Our target is an HTH hxlR-type domain-containing protein from Chloroflexota.

Here is its sequence: MANREEFCPIVAATDLLGQKWTLLIVHFLHTAHPQRLRFCELQAQLGGLNPATLTQRLKLLESEGLVERLEVNSLPLHVEYGLTRKGSDLGPVVEGLNNWGNKWLSSAKSRGKR

And here is the minibinder we started from: SKKNLNKATKELKKLISKLSKKDLKSFLKMVLASDDEGFAALMKAAKSDKKLSKLMKAFQQGVYTFIDNGLDYKQPIKAMAYLIEQQ

Predicted complex (target, then binder):
């Protein structure tokens, strides 16, 4: 037996994507594509997220092969973040989530969503 | 690298040089103790408080400086703590 547990793609995807900030980071990097975002730009898009948390999330997404960290212009050096090919394949997923949210949640902000 | 760390630390020292060390120490403790909601509250408070705004701006710029030099996010926090204690 090569594998003792059955692989379930939807469980694996939701375990990864359900981690806090993952879908939002993918969304903003997707929206910026083909441009990349600097750390400060991504932090601002996330409402000023704690930089310790953002760093942890970016490292996780790099280790999962979704995000790439690129050193640009070696003098002066700066760093940009973008989606990998694997991460870019999540584009339709985050667009679907955004469209669903716009359709069903935009009016729910009112007290009388009835 | 050590060269990048020295460069980033020098820039950080300039960023904090005109700030009250007492105030920066207190601010750094608040940041280190903050979860995401706590940090968001600090960001919001900084919009209406000139002293807090200067502290937050210096902290954020310090973080960006270290990241842009290829350094870990923990290093600007450690460097600030060190510089505060050295006077």
């Amino acid at each position: 037996m090569a594998n003792r547990e059955e692989f379930c793609p939807i469980v694996a995807a939701t375990d990864l994507l359900g981690q806090k900030w993952t879908l939002l980071i993918v969304h903003f990097l997707h929206t910026a594509h083909p441009q990349r975002l600097r750390f400060c730009e991504l932090q601002a898009q996330l409402g000023g997220l704690n930089p310790a948390t953002l760093t942890q999330r970016l490292k996780l997404l790099e280790s999962e092969g979704l995000v790439e960290r690129l050193e640009v212009n070696s003098l002066p050096l700066h760093v940009e973040y973008g989606l990998t090919r694997k991460g870019s394949d999540l584009g339709p997923v985050v667009e679907g989530l955004n469209n669903w949210g716009n359709k069903w949640l935009s009016s729910a902000k009112s007290r009388g969503k009835r | 690298s050590k060269k990048n760390l020295n460069k980033a630390t020098k820039e950080l020292k300039k960023l904090i040089s005109k700030l009250s060390k007492k105030d920066l120490k207190s601010f750094l403790k608040m940041v280190l103790a903050s979860d995401d909601e706590g940090f968001a509250a600090l960001m919001k408070a900084a919009k209406s408080d000139k002293k807090l705004s200067k502290l937050m701006k210096a902290f954020q710029q310090g973080v960006y400086t270290f990241i842009d030099n290829g350094l870990d996010y923990k290093q600007p926090i450690k460097a600030m703590a060190y510089l505060i204690e050295q006077q």

All the structures and binding effects you will meet were computed, and it would take experiments to confirm them.

The first candidate was mutant D35Y, and its predicted target binding was greatly diminished. D35 sat in a binder loop, where it only grazed the target's N50. With tyrosine there, the binder could no longer be placed reliably on the target. So faint a contact hardly explains the loss, though an aspartate just ahead of helix 3 may have stabilized the start of that helix.

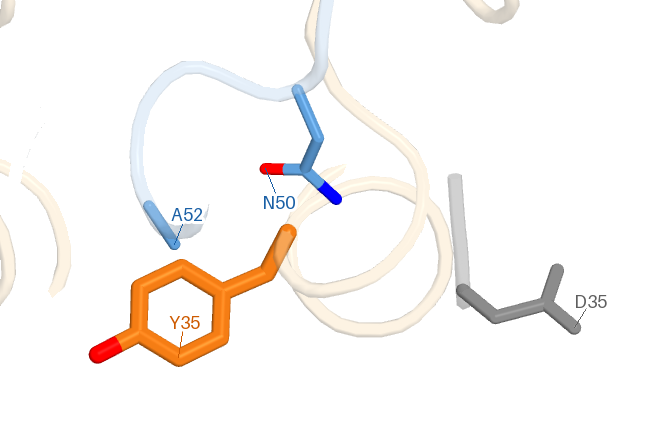
Here is D35Y, laid onto the earlier design's pose, with the old side chain in gray, the new one in orange, and target residues N50 and A52 in blue. These views use one predicted model apiece and draw its polar contacts as dashes; the text follows the consensus of the predictions, so the two can differ.

The F39Q variant's affinity was estimated to be far lower than that of the running best, still our starting design. The binder's F39, in helix 3, had rested against L49, N50 and P51 of the target. Glutamine gave no trustworthy bound arrangement, which suggests that a flexible, polar side chain was a poor substitute for a flat ring on this surface.

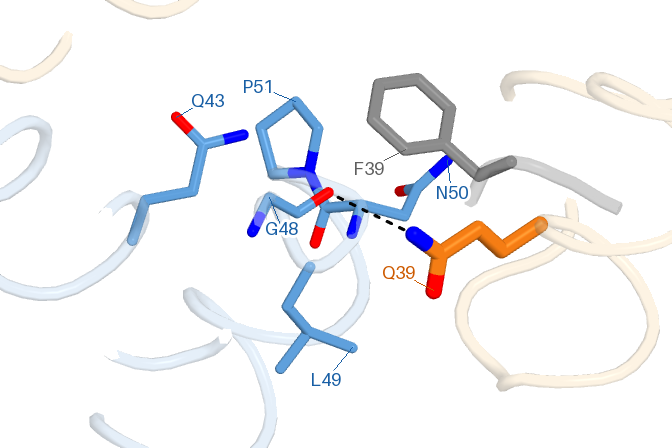
You see the binder's F39Q with target residues Q43, G48, L49, N50 and P51.

With D68I in place, modelled binding was much weaker than for the running best. From helix 4, the binder's D68 had formed a salt bridge with the target's R38, leaned on H78 and hydrogen-bonded to the backbone of V79. Isoleucine has neither the charge nor the side-chain oxygens for that polar work, which may be why no dependable complex emerged.

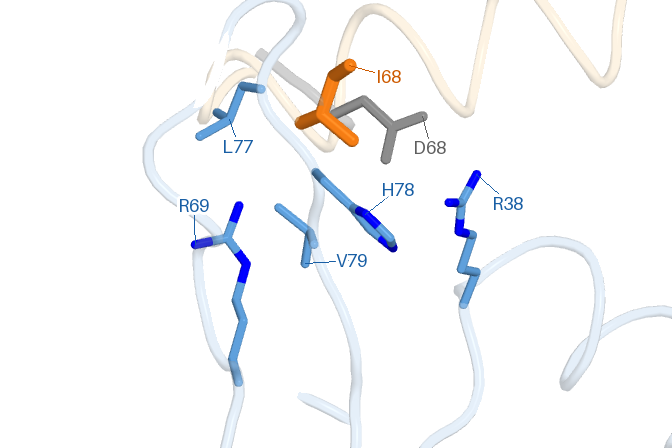
This is D68I, with the target's R38, H78 and V79 among the residues drawn.

Where Y73L was made, the binder's predicted affinity slipped. Y73, in binder helix 5, had lain across A52 and T55 on a target helix. Leucine kept the contact with A52 but no longer reached T55, so the smaller side chain probably covered too little of the patch.

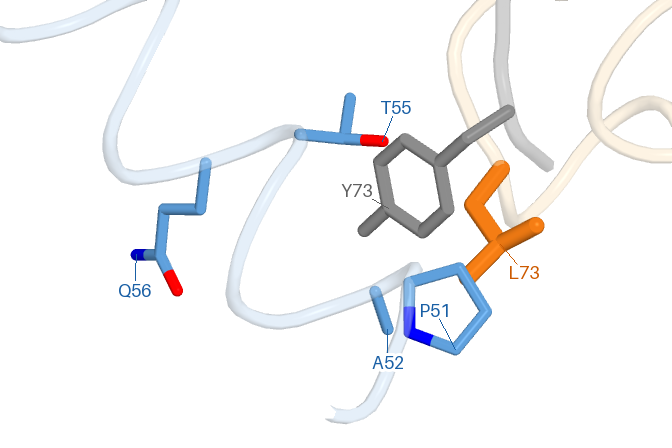
Y73L appears with target residues P51, A52, T55 and Q56.

The short version for I67M: likely worse binding. I67, in binder helix 4, had touched the target's own F39, and methionine did too. Around it, the binder's M43 and V63 gained contacts with the target's G48 and F39, respectively. But the binder's Y64 lost its hold on target F39 and Q43, and its D68 came away from target H78. The longer side chain seems to have unsettled its neighbours.

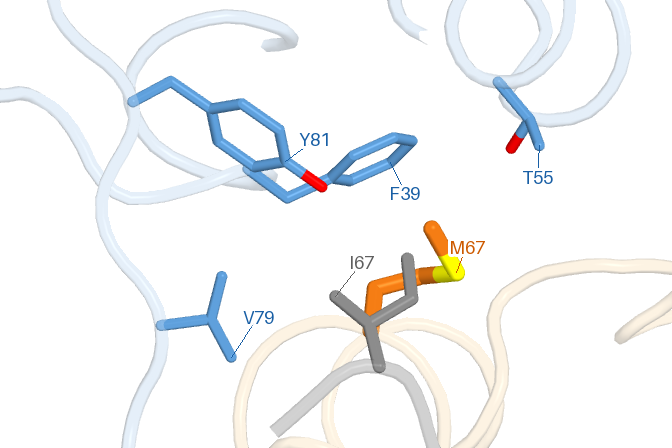
Here we have I67M with the target's F39, T55, V79 and Y81.

Should I67V be made, the prediction said, recognition of the target would deteriorate sharply. Valine still met the target's F39. The binder's D68 gained a backbone-to-backbone hydrogen bond with target V79, while its Y73 lost contact with target A52. Those modest shifts don't explain so large a drop, although the two mutations together suggest that isoleucine's particular shape mattered.

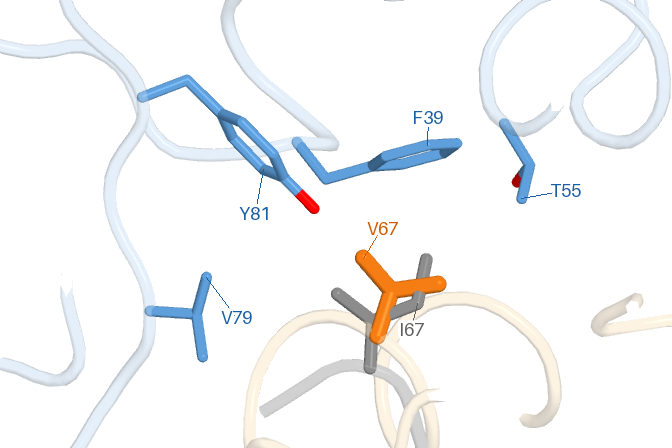
This view shows I67V with target residues F39, T55, V79 and Y81.

Next came mutant D68E, whose computed target binding was severely diminished. Glutamate kept the salt bridge to the target's R38 and the packing against H78. The hydrogen bond to the target's V79 backbone, however, gave way to a backbone-to-backbone bond with H78, and the binder's Y73 picked up target P51. Apparently charge alone was insufficient, and aspartate's shorter reach counted too.

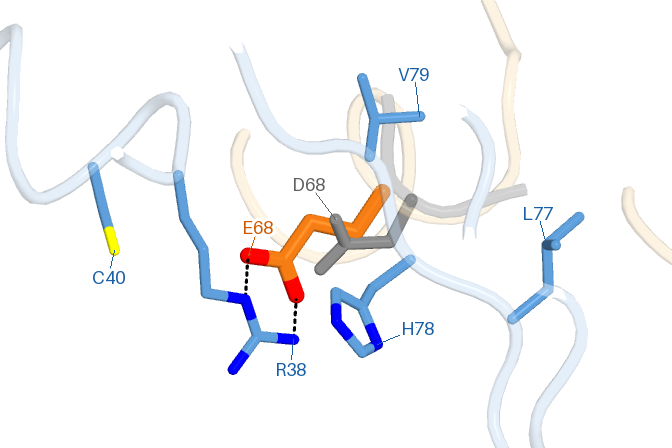
D68E is drawn with target residues including R38, H78 and V79.

The Y73R variant's affinity was estimated to fall far below that of the running best. Tyrosine's packing on the target's A52 and T55 disappeared. Arginine instead made a hydrogen bond involving backbone with target K59 and a salt bridge with E62, but came close to the positive R69. Meanwhile, the binder's D72 traded its salt bridge with target K59 for one with R69 and a hydrogen bond to Y81. Lost packing and charge repulsion plausibly outweighed these new polar contacts.

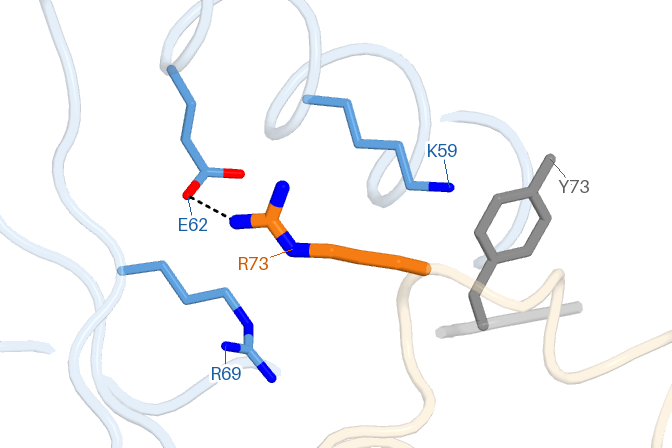
For Y73R, the old binder is laid onto the new pose, with target residues K59, E62 and R69.

With F39M in place in the binder, predicted binding was far weaker than for the running best. Where phenylalanine had covered the target's L49, N50 and P51, methionine left the complex without a reliable geometry. Methionine is hydrophobic, so greasiness alone seemed inadequate. Like glutamine, it lacks a broad, rigid ring.

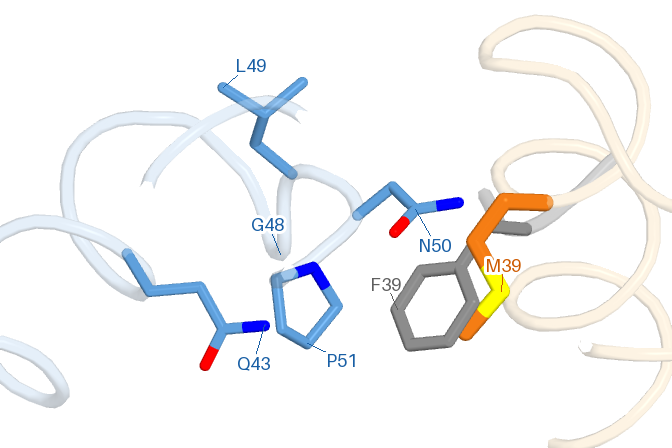
Here is the binder's F39M with the target's Q43 and G48 through P51.

Where Q60A was made, the computed affinity plunged. Q60 had reached out from binder helix 4 to hydrogen-bond with the target's Q43. Alanine's methyl group cannot do that, and this candidate had no convincing docked position. That polar link may have helped to locate the helix.

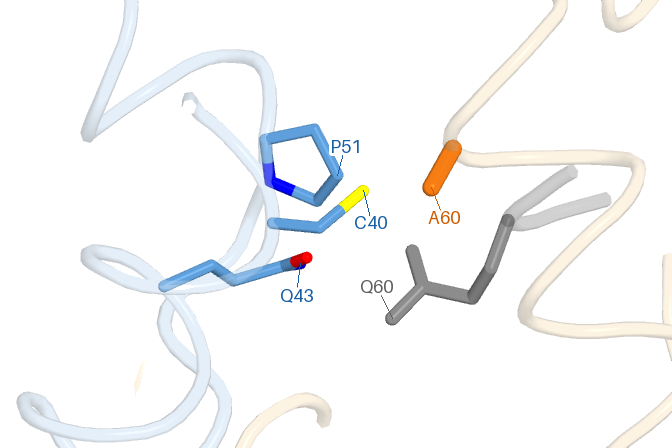
You see Q60A with target residues C40, Q43 and P51.

The short version for Q60N: binding was predicted to be worse. Asparagine retained glutamine's amide on a side chain one carbon shorter. It merely brushed the target's Q43 and P51, and the hydrogen bond was gone. I would infer that this position needed both the polar group and the length to deliver it.

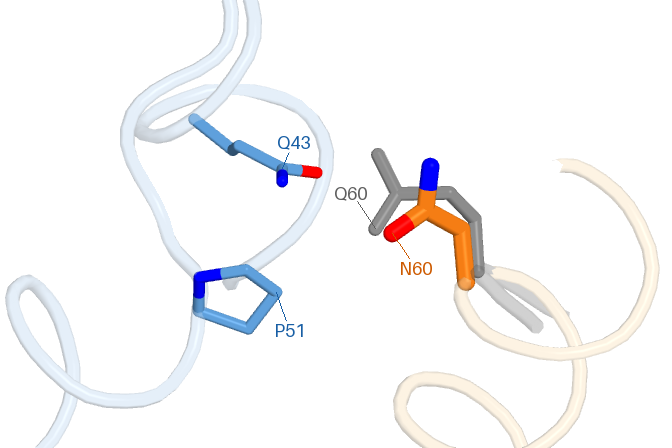
This is Q60N with the target's Q43 and P51.

Should F59L be made, recognition of the target was expected to deteriorate badly. The binder's F59, in helix 4, had pressed against the target's P51, and with leucine the binding mode became uncertain. Aromatic faces pair well with proline rings, so that pairing may be what was missed, though the phenylalanine could also have supported the binder's fold.

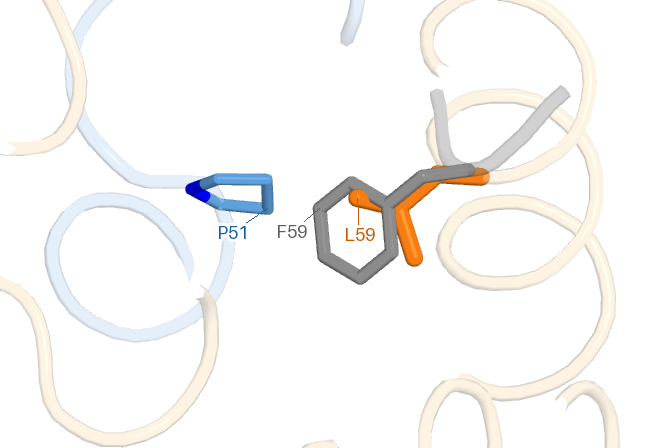
F59L appears with the target's P51.

Then came mutant D36E, and predicted target binding was diminished. In binder helix 3, D36 had hydrogen-bonded to the target's W21 and T53 while nestling against L49 and T53. Glutamate kept the bond to W21 and packed against W21 and L49, but let go of T53. The backbone hydrogen bond between binder S34 and target N50 also went. The extra carbon probably carried the carboxylate out of line with T53.

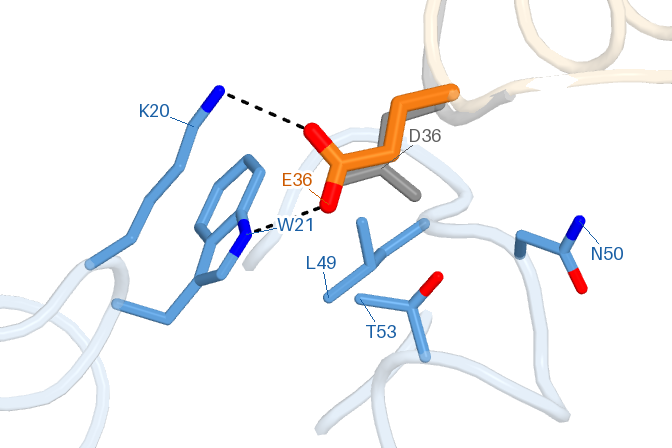
Here is D36E with target residues K20, W21, L49, N50 and T53.

The S34Q variant's affinity was estimated to be lower than that of the running best. This binder loop residue exchanged its backbone hydrogen bond with the target's N50 for bonds to T53 and Q56. The binder's V31 and D36 took up bonding to N50, but D36 lost target W21. The contacts offer no clear cause, and you can see that new hydrogen bonds need not mean a better design.

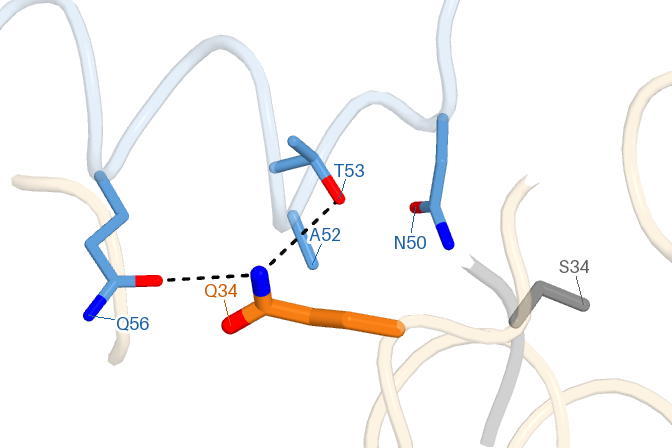
For S34Q, the old binder is laid onto the new pose, with target residues N50, A52, T53 and Q56.

With F39W in place in the binder, modelled binding was stronger than for the running best. Tryptophan stayed against the target's N50 and P51, gave up L49, and hydrogen-bonded to the backbone of G48. Elsewhere, binder Y73 gained target P51, binder S34 lost its bond to N50, and binder D36 lost W21 and L49. Tryptophan offers the aromatic face that glutamine and methionine lacked, along with a ring NH that can donate to a backbone carbonyl, and that combination presumably outweighed the losses. This candidate became the running best.

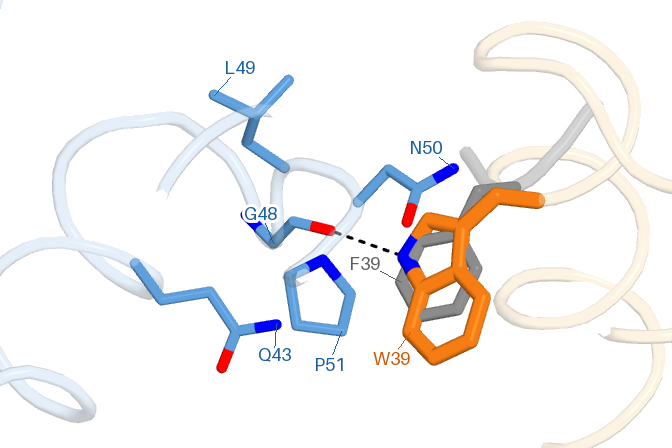
The binder's F39W is shown with target residues Q43, G48, L49, N50 and P51.

Where Q75D was made on top of F39W, predicted affinity climbed. Neither glutamine nor aspartate at this position in binder helix 5 made any lasting contact with the target, so the contacts don't explain the gain. An effect on the helix itself or on longer-range electrostatics is possible. Both mutations were carried forward.

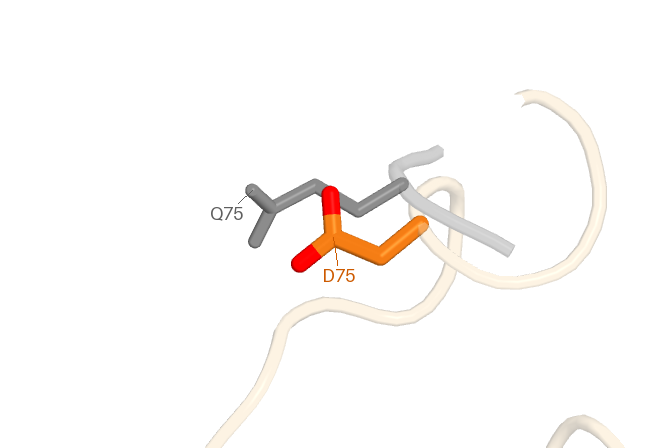
Here is Q75D, with no target residue near enough to draw.

The short version for M43R: likely worse binding than for that double mutant. M43, in binder helix 3, had sat against the target's G48. Arginine kept that contact and added a hydrogen bond to the backbone of target G47. The binder's P76 and I77 now touched target T55 and A52, respectively, but its Y73 lost P51, A52 and T55. The local gain seems to have cost the tyrosine its seat, and methionine stayed.

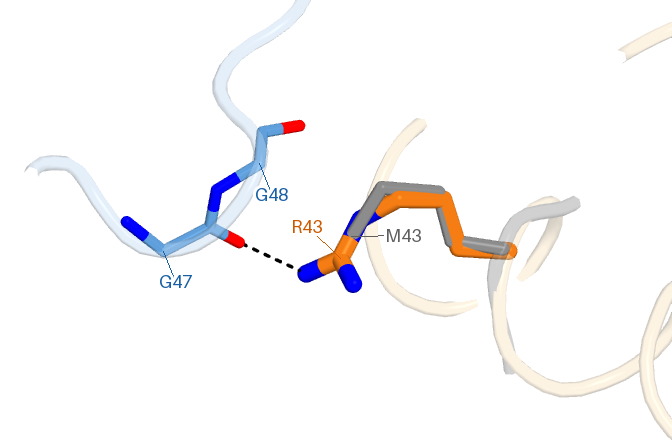
This view shows M43R with the target's G47 and G48.

Should P76F be added to the running best, the prediction said, recognition of the target would improve. Neither proline nor phenylalanine at this site in binder helix 5 held a steady contact with the target. Yet binder I67 gained packing against target V79, binder L71 a backbone hydrogen bond with target R69, and binder D72 packing against target K59. Replacing a proline may have let this part of the binder settle more closely, and the mutation was kept.

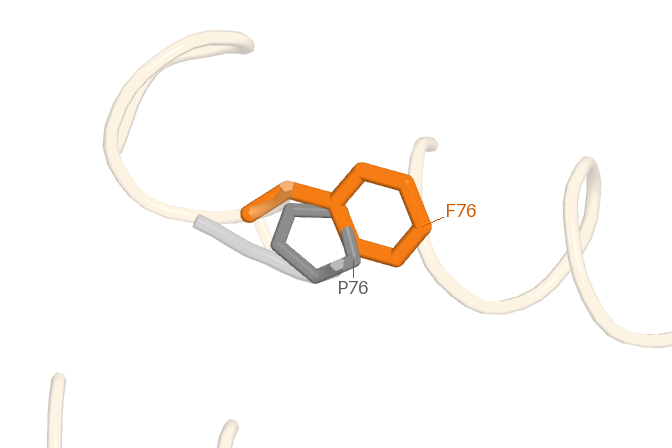
You see P76F, with no target residue close enough to be included.

So the best design overall carried F39W, Q75D and P76F. It was predicted to bind far better than the starting design, and its interface was modelled with confidence.

Here is its sequence: SKKNLNKATKELKKLISKLSKKDLKSFLKMVLASDDEGWAALMKAAKSDKKLSKLMKAFQQGVYTFIDNGLDYKDFIKAMAYLIEQQ

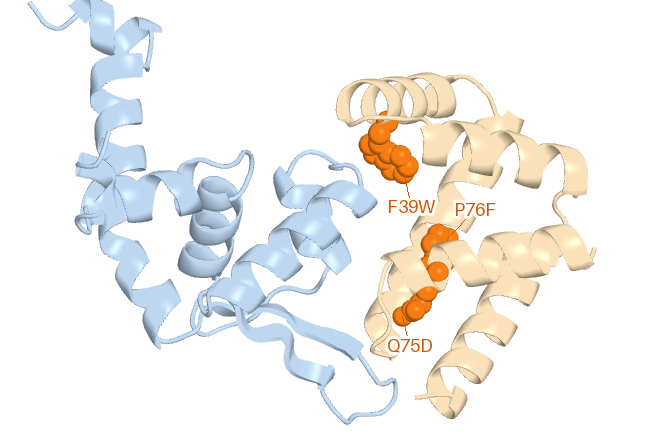
This is the whole final complex, with the target in pale blue, the binder in pale orange, and the side chains changed by F39W, Q75D and P76F as orange spheres.

What, then, does this target want from a binder? The predictions favored broad aromatic side chains over the target's stretch from G48 to T55: tryptophan at binder position 39 against G48, N50 and P51, and tyrosine at 73 across P51, A52 and T55. They also favored keeping methionine at 43 and phenylalanine at 59, although the latter was not among the final contacts. Along binder helix 4, V63, Y64 and I67 gathered around the target's F39, with isoleucine preferred at 67 over a longer or a shorter side chain.

For polar contacts, the predictions favored an exact reach: aspartate at binder position 36 for the target's T53, glutamine at 60 for its Q43, and aspartate at 68 for its R38 and V79 backbone. Away from direct contact, they preferred serine at binder position 34, aspartate at 75 and phenylalanine at 76. What they argued against was removing the aromatic rings, changing the length of those polar side chains, or introducing arginine at 43 or 73, where new polar bonds came at the expense of tyrosine packing.